The target is a DUF1018 domain-containing protein from Comamonadaceae.

Target sequence: MARTFATHTNRPVVEAQRKRDLGLIHQGKSALHWSDDDYRYHLKQLTGKTSAADLDHGARRKVLAHMETLGFKPKSTFKPFDQAAKIRWLWRKLGEAGGVRDASDAALLAFVGRTAGMGVADLKFLPVAQASTVIEALKAWLDRAKRAQGAPRV

Starting binder sequence: SSEEEFEDRMMDVLGEVSLDMPDDQVRKINAKLESLSIEEANYILDKFEENPEDGQIFFDEYIAPQ

Predicted starting complex, target first:
Amino acid sequence: MARTFATHTNRPVVEAQRKRDLGLIHQGKSALHWSDDDYRYHLKQLTGKTSAADLDHGARRKVLAHMETLGFKPKSTFKPFDQAAKIRWLWRKLGEAGGVRDASDAALLAFVGRTAGMGVADLKFLPVAQASTVIEALKAWLDRAKRAQGAPRV
Amino acid sequence: SSEEEFEDRMMDVLGEVSLDMPDDQVRKINAKLESLSIEEANYILDKFEENPEDGQIFFDEYIAPQ
């Protein structure tokens, strides 16, 4: 009866963009001190819609651009730079330096499991002490990869 | 978008400074950047990219005490 969906992503990029855009539009309404009536008027004039929930990405960007011309200075709504972010950054740099051939997430999680002595499905579940161990291993590896990259061979 | 570009830039700058910085200091910098406008945060990131020591001095003297 129920059909299997074609995608198996946890949070699609489109939904993340929508949530970010709506948060910024709400922030802009507050920063510009718009009443609900002013807000709906501006939305209507810019997009033909009276609710931001009905806007597509392009329309949301148009509203934000307008708010910025009026003096709105948006803040970022990103996640903090935590140990998981640092691990992913180090893995990317290691791939760029030629220290790993496979810089995929699957290869990263396999390395993390071997190095931390525990398997995780997602880096957010890695305890602080184990994440620190992984970080130090990656830092040492990156240093070795960078030194190898700078060592000429004639 | 400018917001996506900022997020990518911030990750790259914080990644580099985090190599030689205690974790609690990185958390303070990250928390402050989250409270600022993207324009203000980019100015701080400019200082770190120009010279990490100057960025750290600027942050400690003019940003962190607030």
């Amino acid at each position: 009866m129920a059909r299997t969906f074609a995608t198996h992503t946890n949070r699609p990029v489109v939904e993340a963009q929508r949530k970010r855009d709506l948060g910024l539009i709400h922030q802009g309404k507050s920063a510009l001190h718009w009443s609900d009536d002013d807000y709906r008027y501006h939305l209507k004039q810019l997009t033909g819609k009276t609710s931001a929930a009905d806007l597509d990405h392009g329309a949301r960007r148009k509203v934000l651009a307008h708010m910025e011309t009026l003096g709105f200075k948006p803040k970022s709504t990103f996640k903090p730079f935590d140990q998981a972010a640092k691990i992913r950054w180090l893995w990317r740099k290691l791939g760029e330096a030629g220290g790993v051939r496979d810089a995929s997430d699957a290869a990263l999680l396999a390395f993390v499991g071997r190095t931390a002595g525990m398997g995780v499905a997602d880096l957010k579940f890695l305890p602080v002490a184990q994440a620190s161990t992984v970080i130090e291993a990656l830092k040492a590896w990156l240093d070795r990869a960078k030194r190898a990259q700078g060592a000429p061979r004639v | 978008s400018s917001e996506e570009e900022f997020e990518d830039r911030m990750m790259d700058v914080l990644g580099e400074v985090s190599l030689d910085m205690p974790d609690d200091q990185v958390r303070k910098i990250n928390a402050k950047l989250e409270s600022l406008s993207i324009e203000e945060a980019n100015y701080i990131l400019d200082k770190f990219e120009e010279n990490p020591e100057d960025g750290q001095i600027f942050f400690d003297e003019y940003i962190a005490p607030q």

Every complex described here is a computer model, and every binding outcome is a prediction drawn from those models rather than a measurement.

With E16R+S35D, the binder is predicted to bind the target more tightly. In the binder's second helix, S35 only grazes the target's K75, whereas D35 forms a salt bridge with the target's R61. In the first helix, R16 keeps the glutamate's contact with the target's W89 but brings a positive charge close to the target's K93. The pose shifts, and the binder's N30 gains a hydrogen bond to the target's K79 backbone. The new salt bridge plausibly outweighs the repulsion, although neither change is tested alone. This variant becomes the parent.

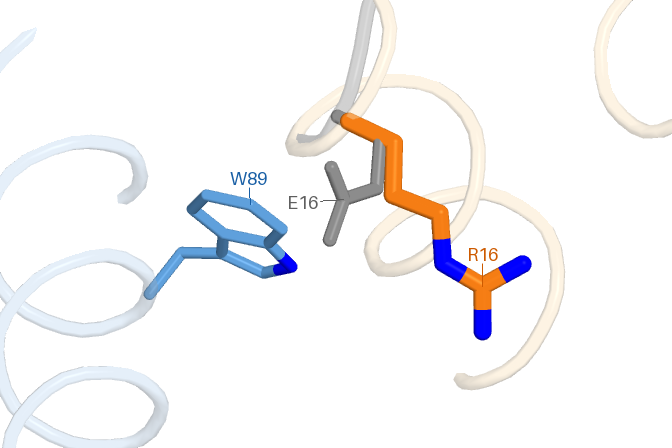
E16R beside the target's W89, with the old binder laid onto the new pose; the old side chain is gray, the new one orange and the target's residues blue. In every panel, a dashed line is a polar contact in that particular model; the text goes by what most predictions agree on, which may be fewer bonds.

In the G15S+N30S variant, predicted recognition of the target is far poorer, and no reliable pose emerges. The parent's G15, in the first helix, lies just against the target's F81 and W89, where even a small side chain may not fit. Its N30, in the second helix, hydrogen-bonds to the backbone of the target's K79 and F81, a span that the shorter serine may struggle to cover. The parent stays.

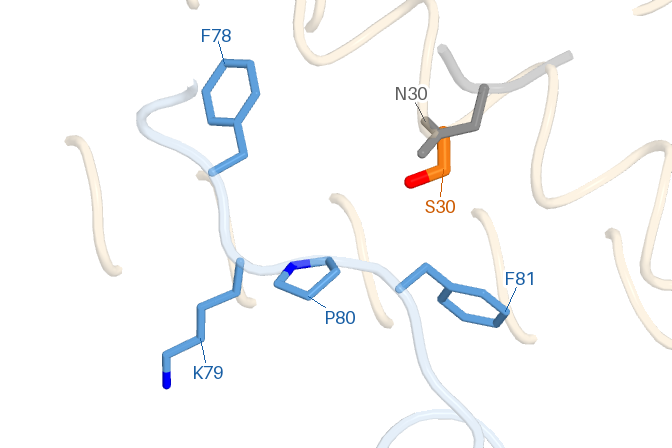
N30S beside the target's F78, K79, P80 and F81.

The modeled interface after E7I+L14V is less stable. Both changes fall in the first helix. I7 still touches the target's K79 but cannot make the salt bridge that E7 forms with the target's R20, while V14, like the leucine, rests against the target's F81. The pose shifts, and despite some new contacts, the binder's F6 leaves the target's F78 and its R16 leaves the target's W89. Both new residues are beta-branched, which helices tend to disfavor. Neither is kept.

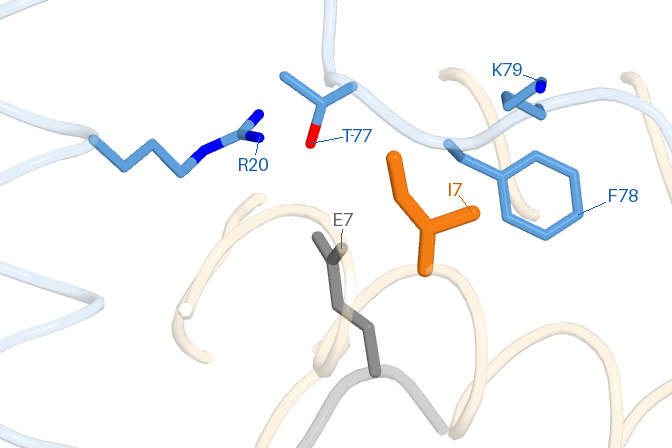
E7I with the target's R20, T77, F78 and K79.

When V26W+R27V is introduced, the complex is predicted to be weaker. In the second helix, W26 takes over the valine's contact with the target's F81, and V27 meets the target's Q83, where the arginine only skims F81 and D82. The binder moves, gaining some contacts but losing those of its D12 with the target's W89 backbone and its S18 with F81. The bulky tryptophan may push the first helix out of place. The parent is retained.

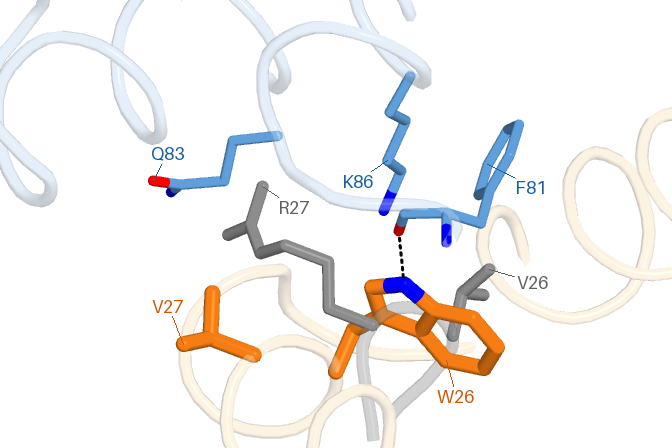
V26W+R27V near the target's F81, Q83 and K86, with the old binder laid onto the new pose.

The N30S+D35G variant is computed to bind worse than the parent. S30 preserves the contacts with the target's P80 and F81 but drops the hydrogen bond to its K79 backbone. G35 gives up the salt bridge to the target's R61, and glycine may also loosen the second helix. In the shifted pose, the binder's D12 loses its hydrogen bonds to the target's W89. Both changes are discarded. Since S30 still allows a pose here, G15S probably contributed to the earlier loss of one.

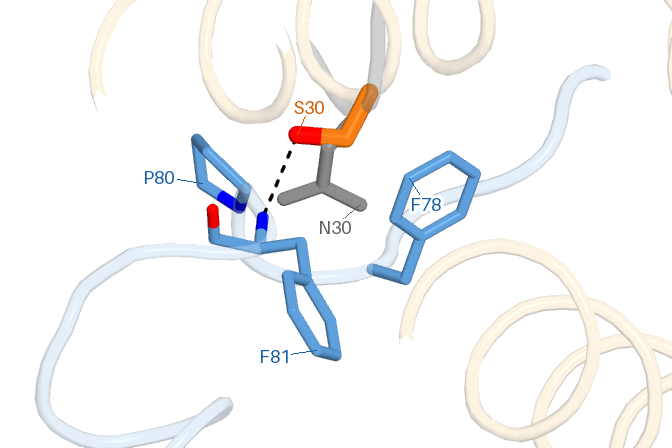
N30S with the target's F78, P80 and F81, the old binder laid onto the new pose.

With E34R+I38K, the binder is expected to bind far less tightly. R34, in the second helix, stays against the target's F78 but lacks the glutamate's hydrogen bond to the target's S76. In the third helix, I38 makes a hydrophobic contact with the target's V13, while K38 finds no lasting partner, and the pose shifts. Added positive charge probably suits this lysine- and arginine-rich surface poorly. The parent stands.

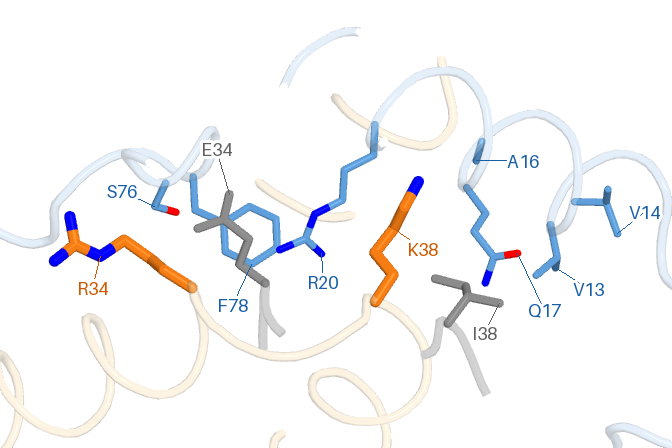
E34R+I38K near the target's V13, Q17, R20, S76 and F78.

In the L33E+E34K variant, modeled recognition is much poorer, with no dependable placement of the binder. The parent's L33 only brushes the target's F78, so its main role may be to support the binder's own core, where glutamate would fit badly. K34 again puts a positive charge in place of the hydrogen-bond acceptor that serves the target's S76. The pair is dropped.

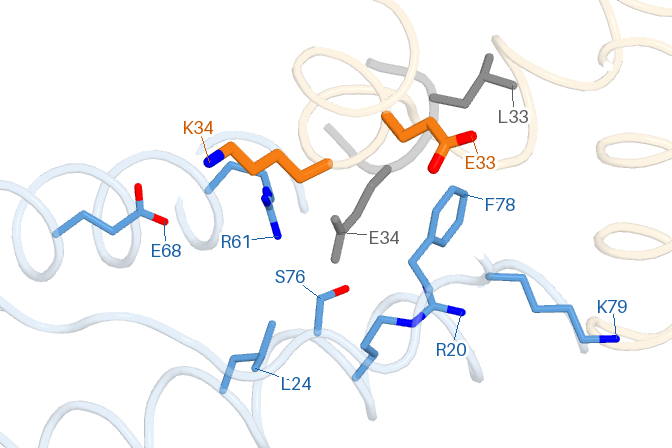
L33E+E34K near the target's R20, R61, S76 and F78, with the variant laid onto the parent's pose.

The interface after E7P+E39Q is predicted to be less stable. P7 has no persistent contact, forfeiting those of E7 with the target's R20 and K79, and proline is likely to distort the first helix. In the third helix, E39 touches the target's A6, whereas Q39 meets the target's L64 and hydrogen-bonds to its E68. These contacts belong to a different pose, so they are not simply additions to the old interface. The parent is unchanged.

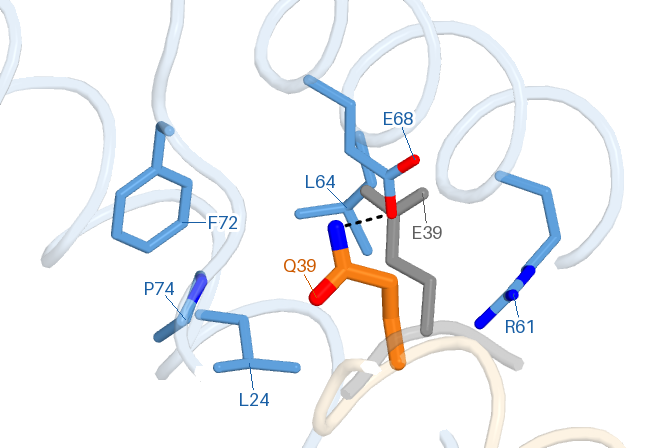
E39Q near the target's R61, L64 and E68, with the old binder laid onto the new pose.

When D23R+F58W is introduced, the computed complex is far weaker and has no trustworthy pose. The parent's D23, in the second helix, forms a salt bridge with the target's K86, and arginine would turn that attraction into repulsion. F58, in the fourth helix, lies against the target's F5, where tryptophan would need more room. The charge reversal is the more obvious suspect, but the effects cannot be separated. Neither change carries forward.

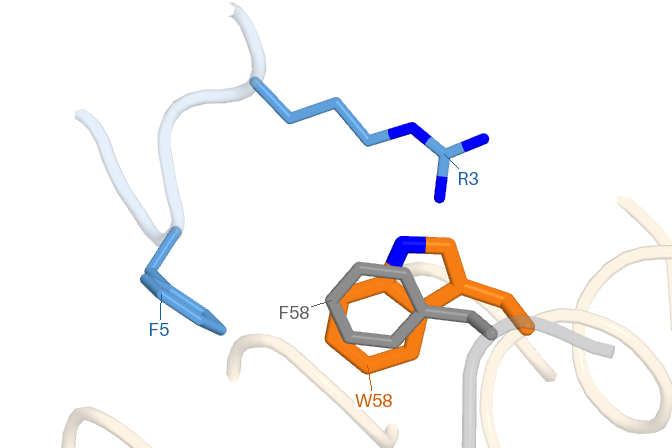
F58W near the target's R3 and F5, with the variant laid onto the parent's pose.

Against the parent, predicted binding of E7S+N30E is far worse, and the binder cannot be placed with confidence. S7 lacks the charge and reach that E7 offers the target's R20. A charged glutamate at binder position 30 also cannot donate hydrogen bonds to backbone carbonyls as an amide can, which may matter along the target's loop from K79 to F81. The parent stays.

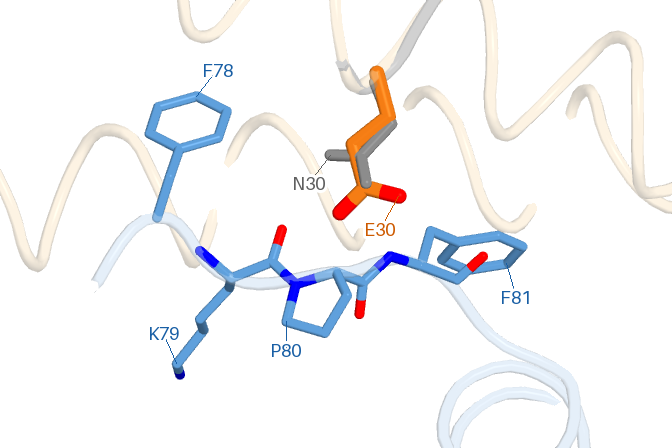
N30E beside the target's F78, K79, P80 and F81, with the variant laid onto the parent's pose.

With E7K+L33V, the binder is predicted to bind much less tightly and adopts a different pose. K7 replaces the salt bridge to the target's R20 with only glancing contact at the target's T77 and F78. V33 engages F78 more than the leucine does, but evidently without compensating. Repulsion between the new lysine and the target's R20 or K79 may help displace the binder. Both changes are set aside.

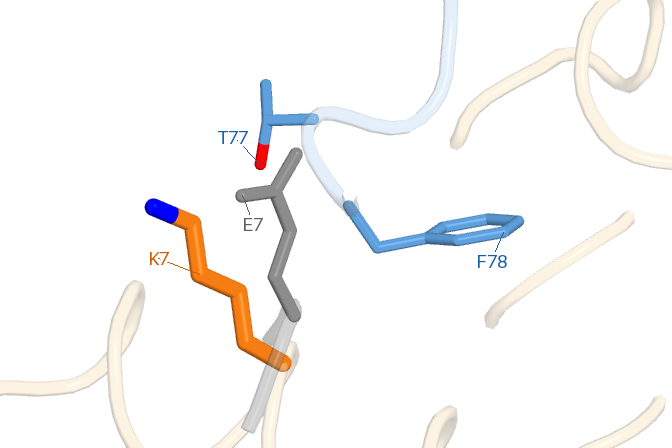
E7K near the target's T77 and F78, with the old binder laid onto the new pose.

In the R16E+N30Q variant, predicted recognition of the target is better. Restoring E16 keeps the contact with the target's W89 and turns the like-charge encounter with its K93 into a salt bridge. Q30, a longer amide, retains the hydrogen bonds to the target's K79 and F81 backbone and still rests on P80. The first helix also gains contacts: the binder's S2 and E7 hydrogen-bond to the backbone of the target's P12 and K79, respectively, and its E3 reaches the target's F78. Charge matching plausibly helps, though the credit cannot be divided. This variant becomes the parent, with D35 still in place.

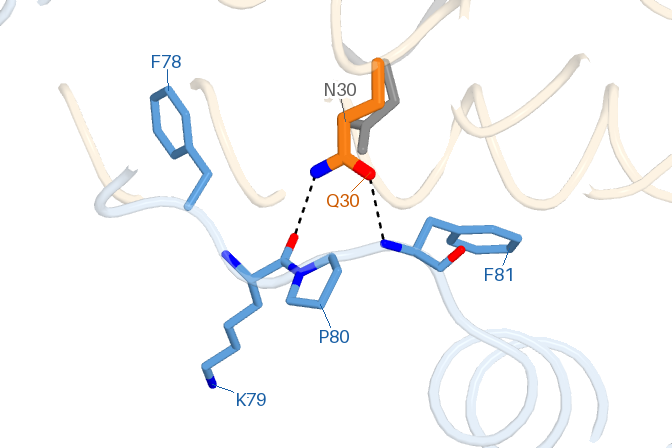
N30Q with the target's F78, K79, P80 and F81.

The modeled interface after E3D+L19I is about as stable as before. In the first helix, D3 trades the glutamate's contact with the target's F78 for a salt bridge to the target's R20. I19 stays against the target's W89 and replaces the leucine's packing against K139 with a backbone hydrogen bond. The binder's S2 loses its hydrogen bond while other contacts appear. Gains and losses seem to cancel, and the parent is kept.

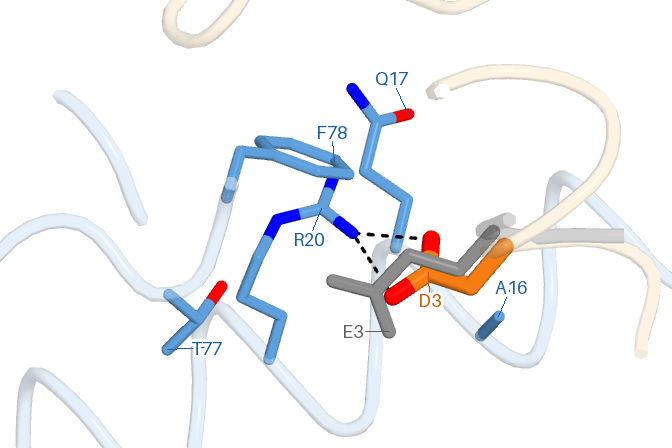
E3D near the target's Q17, R20, T77 and F78.

When G15D+N42T is introduced, the complex is expected to be far weaker, with no credible pose. N42, in the third helix, has no stable contact with the target to lose. D15, however, would put a charged side chain beside the rings of the target's F81 and W89. Together with G15S, this suggests that the spot has little room beyond glycine, although an effect of T42 on the binder's fold remains possible. The parent stands.

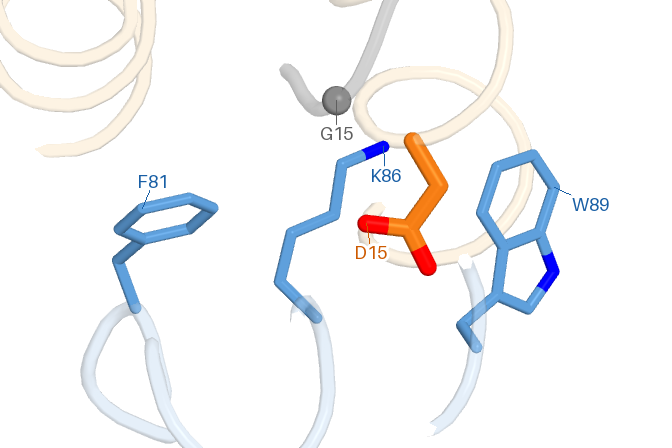
G15D beside the target's F81, K86 and W89.

The D23E+N42K variant is computed to bind worse than the parent. E23 keeps the negative charge but loses the salt bridge to the target's K86, instead touching the target's D82 and hydrogen-bonding to its Q83 backbone. K42 remains as disengaged as the asparagine, and the binder's S2 lets go of the target's P12. Side-chain length appears to matter at position 23 as well as charge. Neither change is adopted.

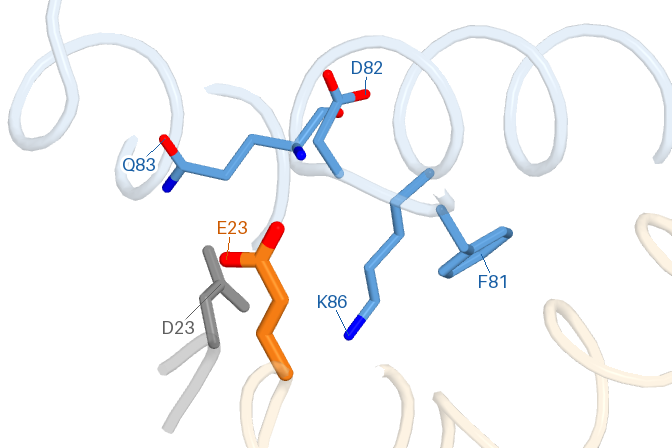
D23E with the target's F81, D82, Q83 and K86.

With E7Y+D12Y, the binder is predicted to bind less tightly. In the first helix, Y7 preserves the glutamate's contacts with the target's F78 and K79 backbone. Y12 lies against the target's R92 and K93 and hydrogen-bonds to K93 and E96, but sacrifices the aspartate's salt bridges to R92 and K93 and one of its hydrogen bonds to W89. The binder's S2 and E3 also lose their contacts. Aromatic packing seems a poor substitute for charge pairing here, and the parent stays.

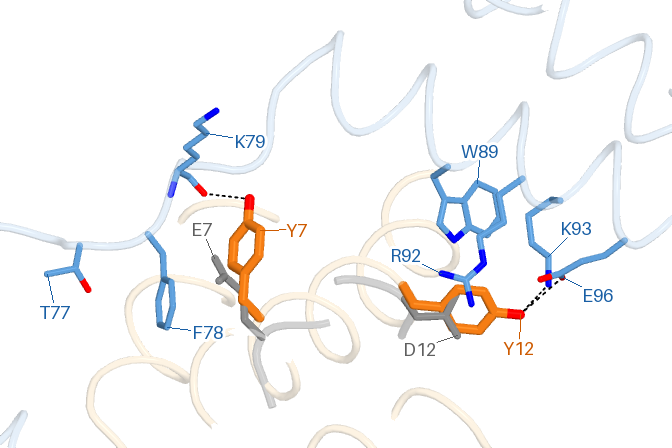
E7Y+D12Y near the target's F78, K79, W89, R92, K93 and E96.

The best design overall is the R16E+N30Q variant, which differs from the start only by N30Q+S35D. It is predicted to bind far better than the starting binder, and its interface is modeled with confidence.

Final binder sequence: SSEEEFEDRMMDVLGEVSLDMPDDQVRKIQAKLEDLSIEEANYILDKFEENPEDGQIFFDEYIAPQ

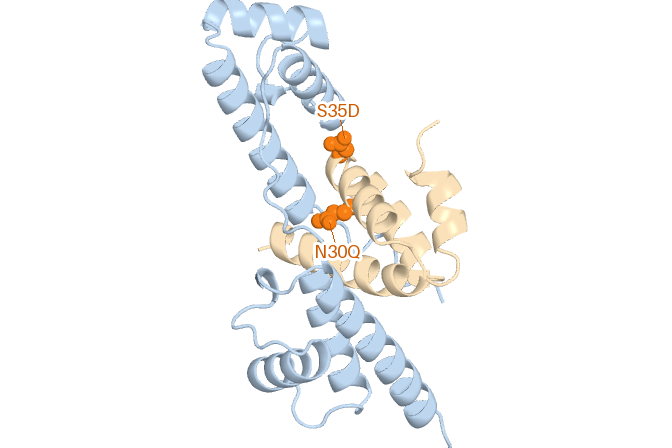
The whole final complex, with the target pale blue, the binder pale orange and the side chains that differ from the start as orange spheres.

The predictions favor a binder that encloses the target's exposed aromatic residues. The binder's F6 and M10 cover the target's F78, its M11, L14 and V26 surround F81, and its L19 lies against W89, where isoleucine also seems tolerated. Glycine appears best at binder position 15, and a hydrophobic side chain at 38 suits the target's V13. Along the target's loop, the models favor an amide at binder position 30 and glutamates at 7 and 34 for hydrogen bonding.

Around this core, they favor acidic residues facing the target's basic ones: binder D12 with R92 and K93, E16 with K93, D23 with K86, and D35 with R61. Since changes come in pairs, individual preferences remain inferences. The predictions argue against positive charge at binder positions 7, 23, 34 and 38, added bulk at 15 or 26, helix-breaking residues, and trading the salt bridges of D12 or D23 for other contacts.